# Nanobody mutants against a bacterial zinc-finger protein

The target was a bacterial protein, transcription factor zinc-finger domain-containing protein.

Target sequence: MNKRMKMCPACQQGYLYHSKPKYLHDEIILCDECDAVWLKGMNIFYGEYEKDFYSYVPFMESQGITSECIWEGDLFDHPYYEDENSNDMD

Starting nanobody, numbered sequentially along the chain: EVQLLESGGGLVQPGGSLRLSCAASGFIISRSSMSWVRQAPGKGPEWVSGILGLSGYTYYADSVKGRFTISRDNSKNTLYLQMNSLRAEDTAVYYCARGFPRGRGLNFKYRGQGTLVTVSS

Modelled complex:
Amino acid sequence: MNKRMKMCPACQQGYLYHSKPKYLHDEIILCDECDAVWLKGMNIFYGEYEKDFYSYVPFMESQGITSECIWEGDLFDHPYYEDENSNDMD
Amino acid sequence: EVQLLESGGGLVQPGGSLRLSCAASGFIISRSSMSWVRQAPGKGPEWVSGILGLSGYTYYADSVKGRFTISRDNSKNTLYLQMNSLRAEDTAVYYCARGFPRGRGLNFKYRGQGTLVTVSS
Repeated sequence: MNKRMKMCPACQQGYLYHSKPKYLHDEIILCDECDAVWLKGMNIFYGEYEKDFYSYVPFMESQGITSECIWEGDLFDHPYYEDENSNDMD
Repeated sequence: EVQLLESGGGLVQPGGSLRLSCAASGFIISRSSMSWVRQAPGKGPEWVSGILGLSGYTYYADSVKGRFTISRDNSKNTLYLQMNSLRAEDTAVYYCARGFPRGRGLNFKYRGQGTLVTVSS
């Protein structure tokens, strides 16, 4: 396997996924372990809350998505990979 | 390896209180979103409460809001569920679960074996 999954910089215990919550218009990047969320185009790093990243449940609520609707969709649709070249050693 | 061990279940009268514990090993609980899920005899699983790993944000099913409190103790790597004003319909096996549900239903990658809570006169 030439690609590596991106470890979550916030919790350093989970991995990041492209996430497609059913009622959210845009895809997001979601950690499968903690609740860290990055929006499309954001720099993926552990910075300042509500500036450089978000928390999943409060973020979804801020978008008007509440209760059981938060968990619907392909929350972990496919892995977010490190930007690593598989031929690094060559 | 990841292990979750629930304890603290038992027999309690309606209106009573009980505190469940979930001892975690193989990961750092304060970095994980955690949930309590319950399953009554002959019924499907029901999500009860969650705590988000990063923010510590807590959230609850409507059926338990105001009565149950989820918390954690990072020094003991342990998740708790304080259950007050217990009712007969709270009778179930209670499981702690790590992370977020996957796909349909309440399919968590990691959950424990559960602890039985019986609310009865």

All structures and binding outcomes here were computed predictions, and none came from an experiment.

## 1. p.Phe27His and p.Arg31Tyr

Together, p.Phe27His and p.Arg31Tyr in the binder's CDR1 loop were predicted to be neutral, so the starting design remained the incumbent. Arg31 had rested against target Cys11 and Gln13, whereas tyrosine kept only Gln13. Position 27 merely grazed the target with either ring, suggesting that little was at stake there.

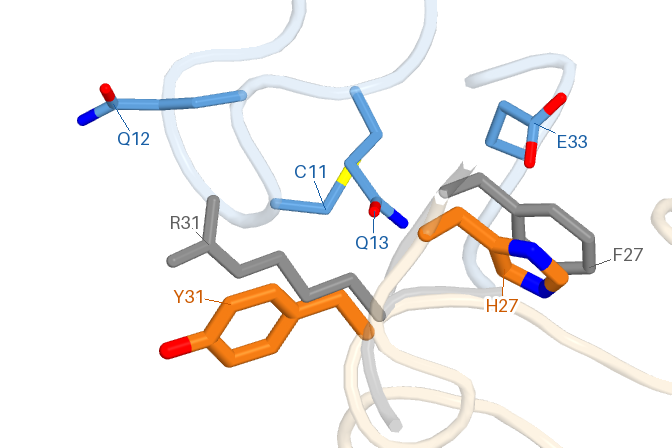
Binder p.Phe27His and p.Arg31Tyr, with old side chains in gray, new ones in orange, and target Cys11, Gln12, Gln13 and Glu33 in blue. The close-ups each come from a single predicted structure, whose polar contacts are dashed; the discussion ignores those that don't recur across predictions.

## 2. p.Arg31Ser and p.Tyr59Ala

The pairing of p.Arg31Ser in CDR1 with p.Tyr59Ala in CDR2 was predicted to be deleterious. Serine only brushed target Cys11 and Gln13, and alanine gave up the tyrosine's packing against target Val57 and Trp71. Both truncations left target surface less covered, so either could have caused the decline.

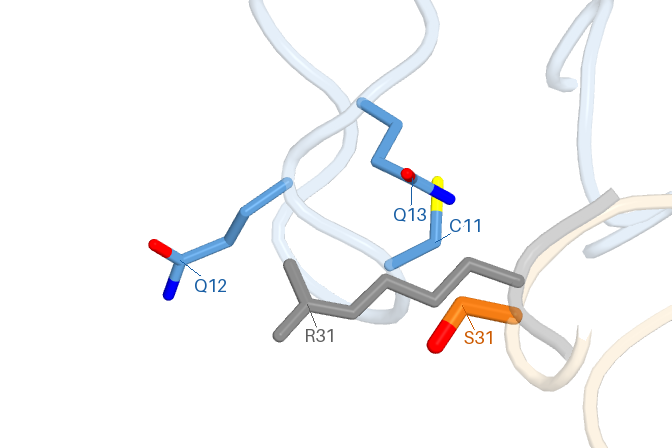
Binder p.Arg31Ser beside target Cys11, Gln12 and Gln13.

## 3. p.Gly53His

In CDR2, p.Gly53His was predicted to be neutral and was not retained. Glycine had scarcely met target Asp35, while histidine hydrogen-bonded to it through the binder backbone and lay against target Cys11 and Cys34. Losses nearby may have offset these gains: binder Ser32 let go of target Glu33, and binder Leu54 of target Ala10.

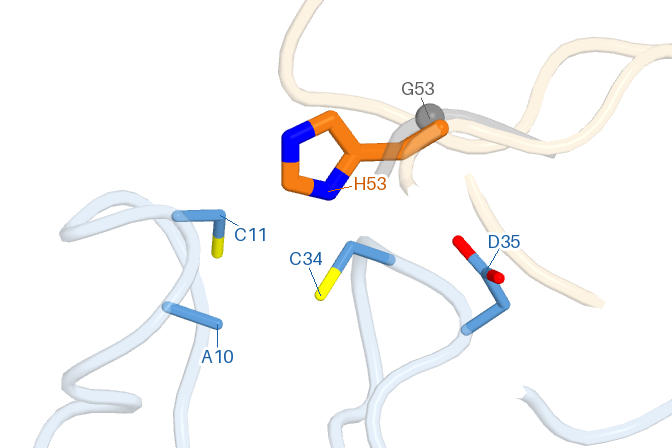
Binder p.Gly53His with target Ala10, Cys11, Cys34 and Asp35.

## 4. p.Leu54Phe

The CDR2 mutation p.Leu54Phe was predicted to be beneficial, and this mutant became the incumbent. Phenylalanine preserved leucine's contacts with target Cys34, Asp35 and Tyr46, and exchanged target Ala10 for Tyr49 and Phe53. A flat ring probably suited this aromatic pocket better than a branched chain did. Elsewhere, binder Phe100 gained packing and a main-chain hydrogen bond with target Asp32.

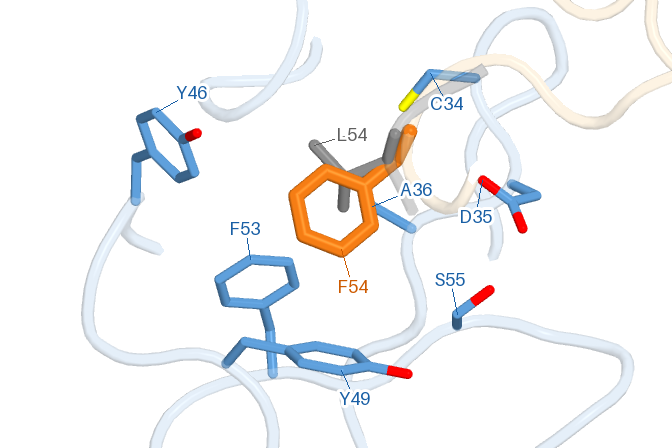
Binder p.Leu54Phe among target Cys34, Asp35, Tyr46, Tyr49 and Phe53.

## 5. p.Leu52Trp and p.Gly53Leu

Enlarging adjacent CDR2 residues through p.Leu52Trp and p.Gly53Leu was predicted to be deleterious. Tryptophan added target Trp71 to the existing contacts with target Asp35 and Val57, and Leu53 engaged target Cys34 and Asp35. However, binder Arg102 parted from target Phe76. The added bulk may have strained the fit, though the contacts offered no clear explanation.

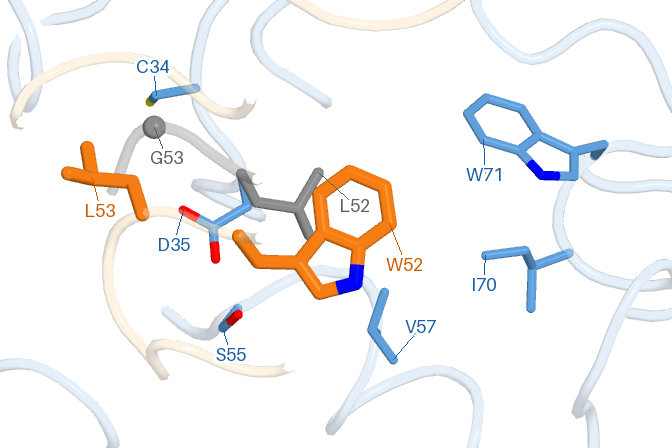
Binder p.Leu52Trp and p.Gly53Leu near target Cys34, Asp35, Val57 and Trp71.

## 6. p.Ser33Asn

On its own, p.Ser33Asn in CDR1 was predicted to be neutral, and the incumbent stood. Asparagine kept the main-chain hydrogen bond with target Glu33, and its longer side chain bonded to the backbone of target Cys34 and Asp35. Binder Ser32 and Tyr57 lost hydrogen bonds to target Glu33 and Glu61, respectively, in what appeared to be an even trade.

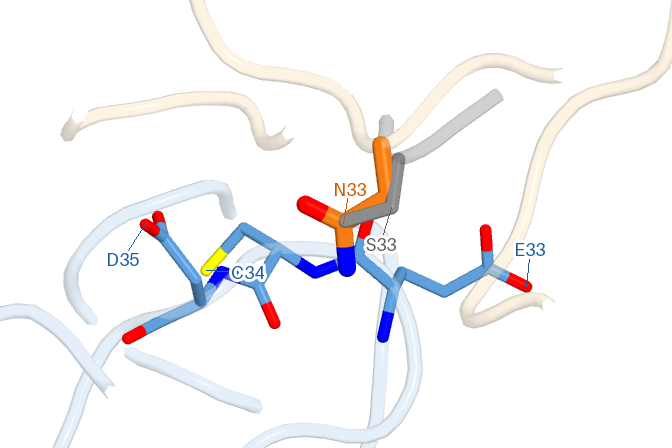
Binder p.Ser33Asn alongside target Glu33, Cys34 and Asp35.

## 7. p.Arg31Asn, p.Ser33Arg and p.Phe54Val

The combination of p.Arg31Asn, p.Ser33Arg and p.Phe54Val was predicted to be strongly deleterious. Asn31 still met target Cys11 and Gln13, but Arg33 retained only the main-chain bond with target Glu33. Valine lost target Cys34, Tyr46 and Tyr49, along with the hydrogen bond to target Asp35. An underfilled aromatic pocket was a plausible cause, although its share could not be separated.

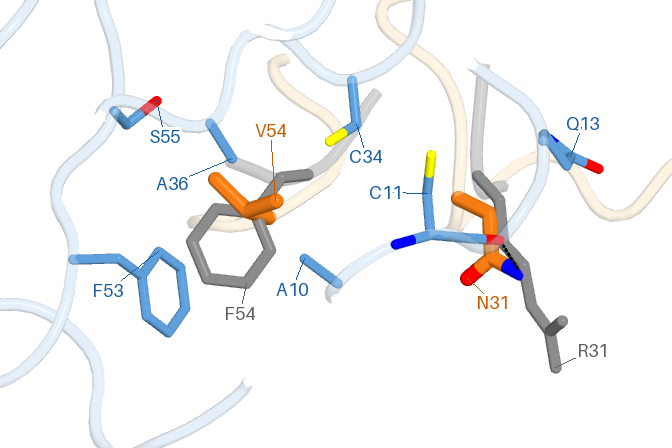
Binder p.Phe54Val and p.Arg31Asn with target Cys11, Gln13, Cys34, Ala36 and Phe53.

## 8. p.Ser32Ala and p.Phe100Ser

A deleterious effect was predicted for p.Ser32Ala with p.Phe100Ser. In CDR3, Phe100 had covered a largely hydrophobic patch including target Leu30, Tyr56, Trp71 and Phe76, which the small, polar serine left vacant. In CDR1, alanine lacked the hydroxyl that had bonded to target Gln13 and Glu33. Both losses may have mattered.

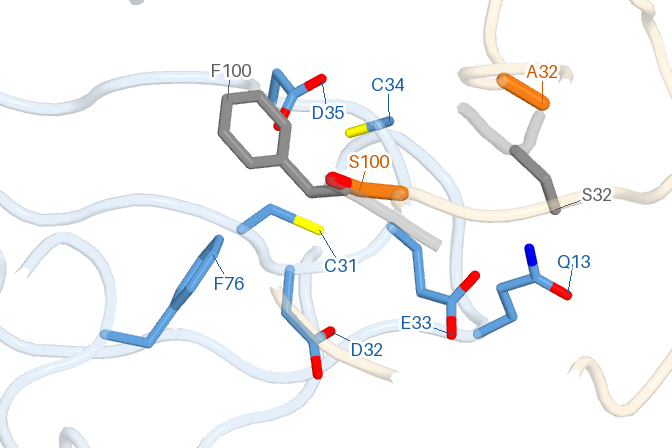
Binder p.Phe100Ser and p.Ser32Ala with target Gln13, Asp32, Glu33, Asp35 and Phe76.

## 9. p.Phe27Tyr

Adding a hydroxyl in CDR1 through p.Phe27Tyr was predicted to be deleterious. Phenylalanine had skimmed target Gln13, and tyrosine made similarly faint contact with target Gln13 and Glu33, which explained little. The effect may have been indirect, since binder Phe100 lost its main-chain hydrogen bond with target Asp32.

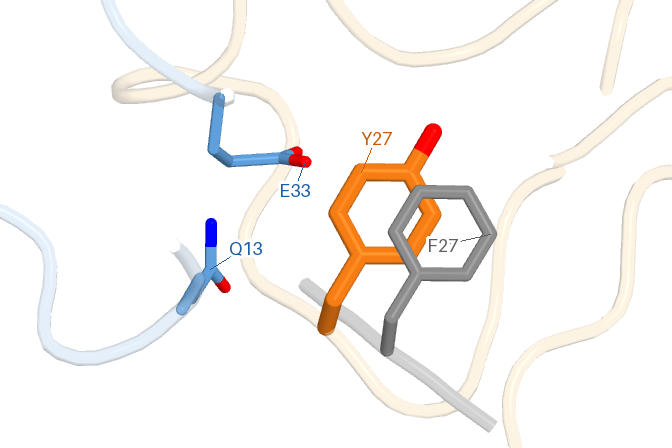
Binder p.Phe27Tyr near target Gln13 and Glu33.

## 10. p.Phe54Ile

The mutation p.Phe54Ile was predicted to be deleterious. Isoleucine sat against target Ala10, Cys34 and Phe53 but lost target Tyr46 and Tyr49, and its backbone no longer bonded to target Asp35. As with leucine, hydrophobicity alone seemed a poor substitute for a ring in this pocket.

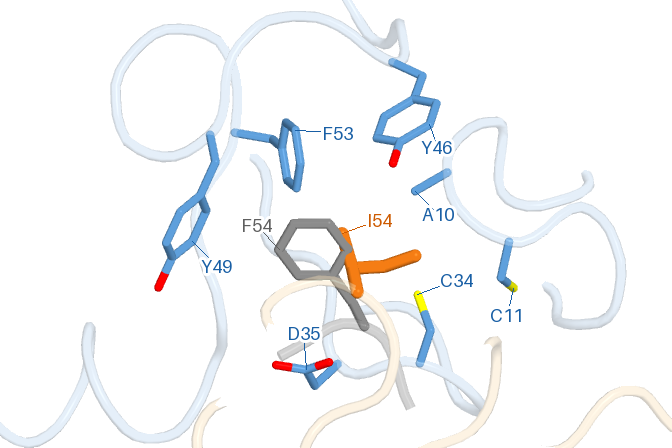
Binder p.Phe54Ile among target Ala10, Cys34, Tyr46, Tyr49 and Phe53.

## 11. p.Ser32Tyr

For p.Ser32Tyr in CDR1, the prediction was strongly deleterious. Serine had fitted against target Glu33 and hydrogen-bonded to both it and target Gln13. The mutant could not be placed reliably on the target, so its contacts were unknown. One possible reading was that the site had no room for a large ring.

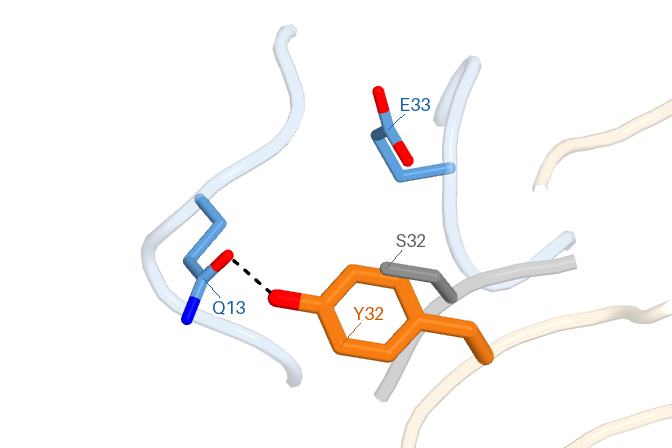
Binder p.Ser32Tyr with target Gln13 and Glu33.

## 12. p.Ile29Phe and p.Ser33Asn

Made together in CDR1, p.Ile29Phe and p.Ser33Asn were predicted to be beneficial, and both entered the incumbent. Asn33 again bonded to the backbone of target Cys34 and Asp35, while neither residue at position 29 made lasting contact with the target. Because p.Ser33Asn alone had been neutral in the same background, Phe29 appeared to make the difference, alone or in concert with Asn33. It may have reshaped the loop, as binder Arg31 now hydrogen-bonded to target Tyr46 and the backbone of target Ala10.

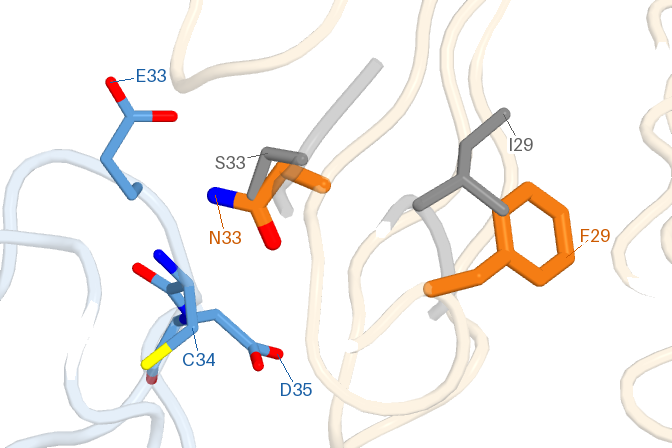
Binder p.Ser33Asn and p.Ile29Phe, shown with target Glu33, Cys34 and Asp35.

## 13. p.Ser55His and p.Tyr59Phe

The CDR2 pair p.Ser55His and p.Tyr59Phe was predicted to be strongly deleterious. Histidine gained packing against target Tyr49 and Ser55 but gave up the serine's side-chain hydrogen bond to target Asp35. Phe59 leaned on target Trp71 as tyrosine had. The loss of a compact donor to the carboxylate was thus the likelier cause, though neither mutation was tested alone.

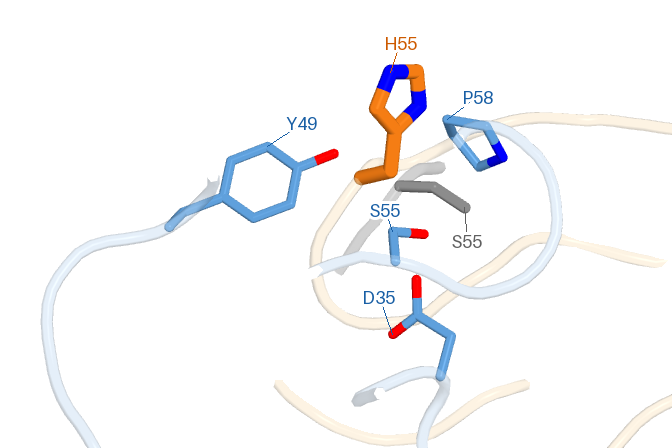
Binder p.Ser55His beside target Asp35, Tyr49, Ser55 and Pro58.

## 14. p.Gly53Phe

By itself, p.Gly53Phe was predicted to be strongly deleterious. The new residue packed against target Cys34 and bonded through its backbone to target Asp35, but binder Arg31 lost its hold on target Ala10 and Tyr46. The ring may have displaced that arginine. Histidine had been tolerated here in a design lacking those arginine contacts, so the cost of bulk probably depended on the surrounding residues.

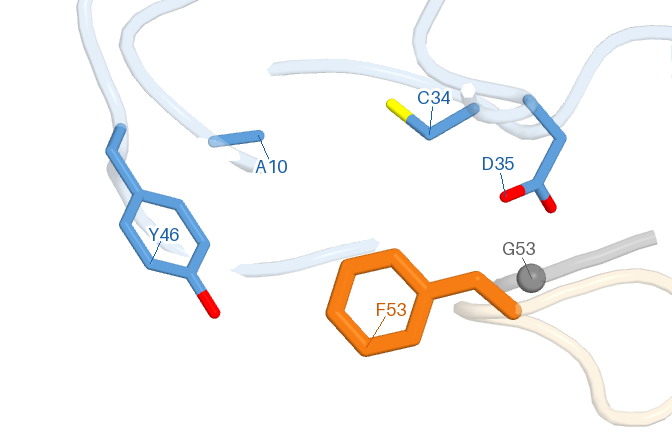
Binder p.Gly53Phe with target Ala10, Cys34, Asp35 and Tyr46.

## 15. p.Ile28Thr, p.Arg31Ile and p.Phe54Tyr

Jointly, p.Ile28Thr, p.Arg31Ile and p.Phe54Tyr were predicted to be beneficial, giving a new incumbent. Thr28 preserved a backbone hydrogen bond to target Gln13, and Ile31 kept only the packing against target Cys11. Tyr54 stayed against target Tyr49 and Phe53 and bonded to the backbone of target Ala10, as Arg31 had previously done. Its hydroxyl may have taken over that role, although both positions lost target Tyr46 and no single mutation could be credited.

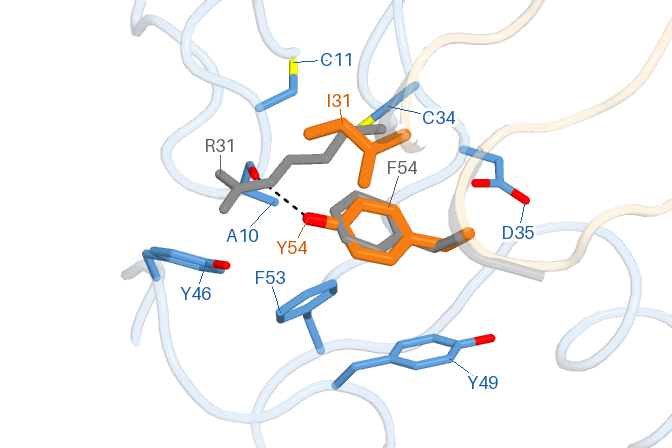
Binder p.Phe54Tyr and p.Arg31Ile among target Ala10, Cys11, Tyr46, Tyr49 and Phe53.

## 16. p.Gly53Asn and p.Ser55Asn

Introducing p.Gly53Asn and p.Ser55Asn into CDR2 was predicted to be strongly deleterious. Asn53 found a hydrogen bond to target Tyr49, but Asn55 kept none of the serine's contacts with target Asp35 and Pro58. The binder shifted its pose, and its Tyr54 separated from target Ala10. The small original residues may have helped the loop to seat around target Asp35.

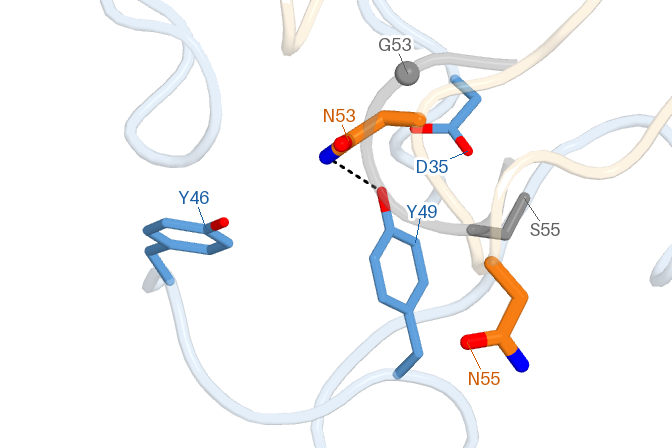
Binder p.Ser55Asn and p.Gly53Asn near target Asp35, Tyr46 and Tyr49, with the old binder superimposed on the new pose.

## 17. p.Leu52Asn and p.Tyr54Phe

A strongly deleterious outcome was predicted for p.Leu52Asn with p.Tyr54Phe. Asn52 remained against target Asp35 and added a hydrogen bond to target Ser55, but Phe54 held only target Cys34. Phenylalanine had filled the pocket in earlier mutants, so the missing hydroxyl seemed an incomplete explanation. Replacing the nonpolar Leu52 may also have unsettled CDR2.

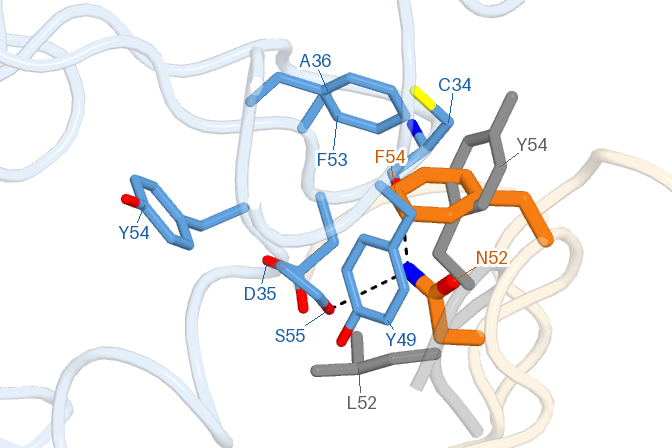
Binder p.Tyr54Phe and p.Leu52Asn with target Cys34, Asp35, Tyr49, Phe53 and Ser55.

## 18. p.Ile31Phe and p.Phe100Ser

Combining p.Ile31Phe with p.Phe100Ser was predicted to be strongly deleterious. Position 31 met target Cys11 as before, whereas Ser100 abandoned the hydrophobic patch around target Trp71 and Phe76. Binder Arg102 also lost its salt bridge to target Asp32. Both mutants carrying Ser100 had now declined, suggesting that the phenyl ring anchored CDR3, although it was never removed in isolation.

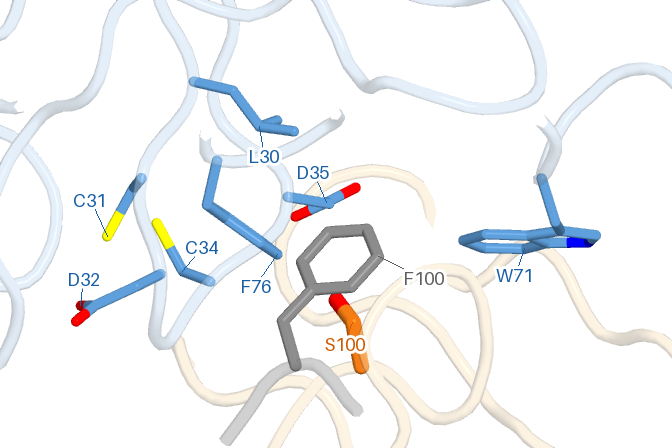
Binder p.Phe100Ser with target Leu30, Asp32, Asp35, Trp71 and Phe76.

## 19. p.Tyr54Trp and p.Arg98Trp

The mutations p.Tyr54Trp and p.Arg98Trp were together predicted to be strongly deleterious. Trp54 occupied the aromatic pocket but lacked the hydrogen bond to target Ala10. In CDR3, Trp98 kept contact with target Gln13 but, being uncharged, could not replace the salt bridge to target Glu33. Broader packing apparently did not compensate for these polar interactions.

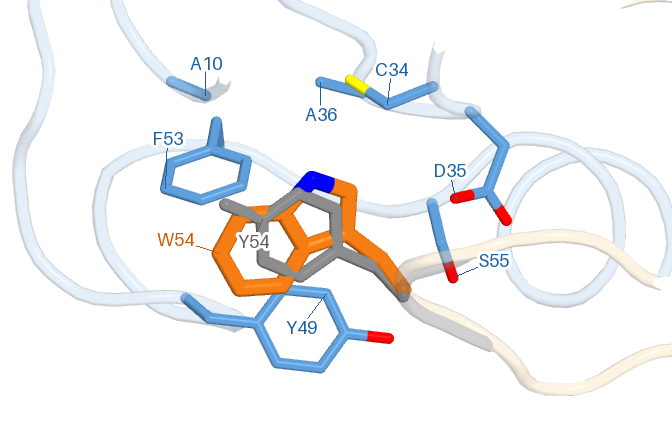
Binder p.Tyr54Trp among target Ala10, Cys34, Asp35, Tyr49 and Phe53.

## The final design and the target's preferences

The best design overall was mutant 15, which was predicted to bind far better than the start and had a confidently modelled interface. Relative to the start, it carried p.Ile28Thr, p.Ile29Phe, p.Arg31Ile, p.Ser33Asn and p.Leu54Tyr.

Final sequence: EVQLLESGGGLVQPGGSLRLSCAASGFTFSISNMSWVRQAPGKGPEWVSGILGYSGYTYYADSVKGRFTISRDNSKNTLYLQMNSLRAEDTAVYYCARGFPRGRGLNFKYRGQGTLVTVSS

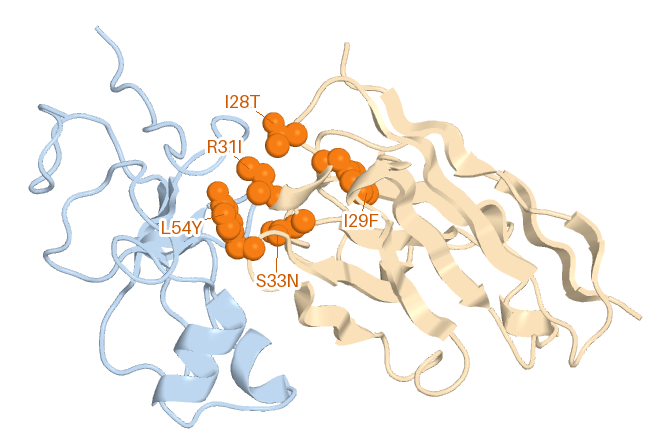
The whole final complex, with the target in pale blue, the binder in pale orange and side chains that differ from the start as orange spheres.

The predictions favored a binder that met the target's Asp32 to Asp35 stretch with polar groups and covered the neighboring hydrophobic surfaces with rings. Binder position 54 did best with phenylalanine or tyrosine against target Tyr49 and Phe53. Binder Phe100 covered the patch around target Trp71 and Phe76, with binder Tyr57 and Tyr59 also resting on that tryptophan. Among the binder's polar residues, Arg98 and Arg102 paired with target Glu33 and Asp32, the small Ser32 and Ser55 bonded to target Gln13 and Asp35, and Asn33, favored in company with Phe29, engaged the target backbone. Binder position 31 accepted more varied chemistry.

On the binder, the predictions disfavored aliphatic residues at 54, tyrosine at 27 or 32, and phenylalanine in place of Gly53. With less certainty, because the mutations came in pairs, they also argued against tryptophan at 54 and against replacing Leu52, Ser55, Tyr59, Arg98 or Phe100. Added bulk was generally not favored when it came at the expense of an existing hydrogen bond or salt bridge.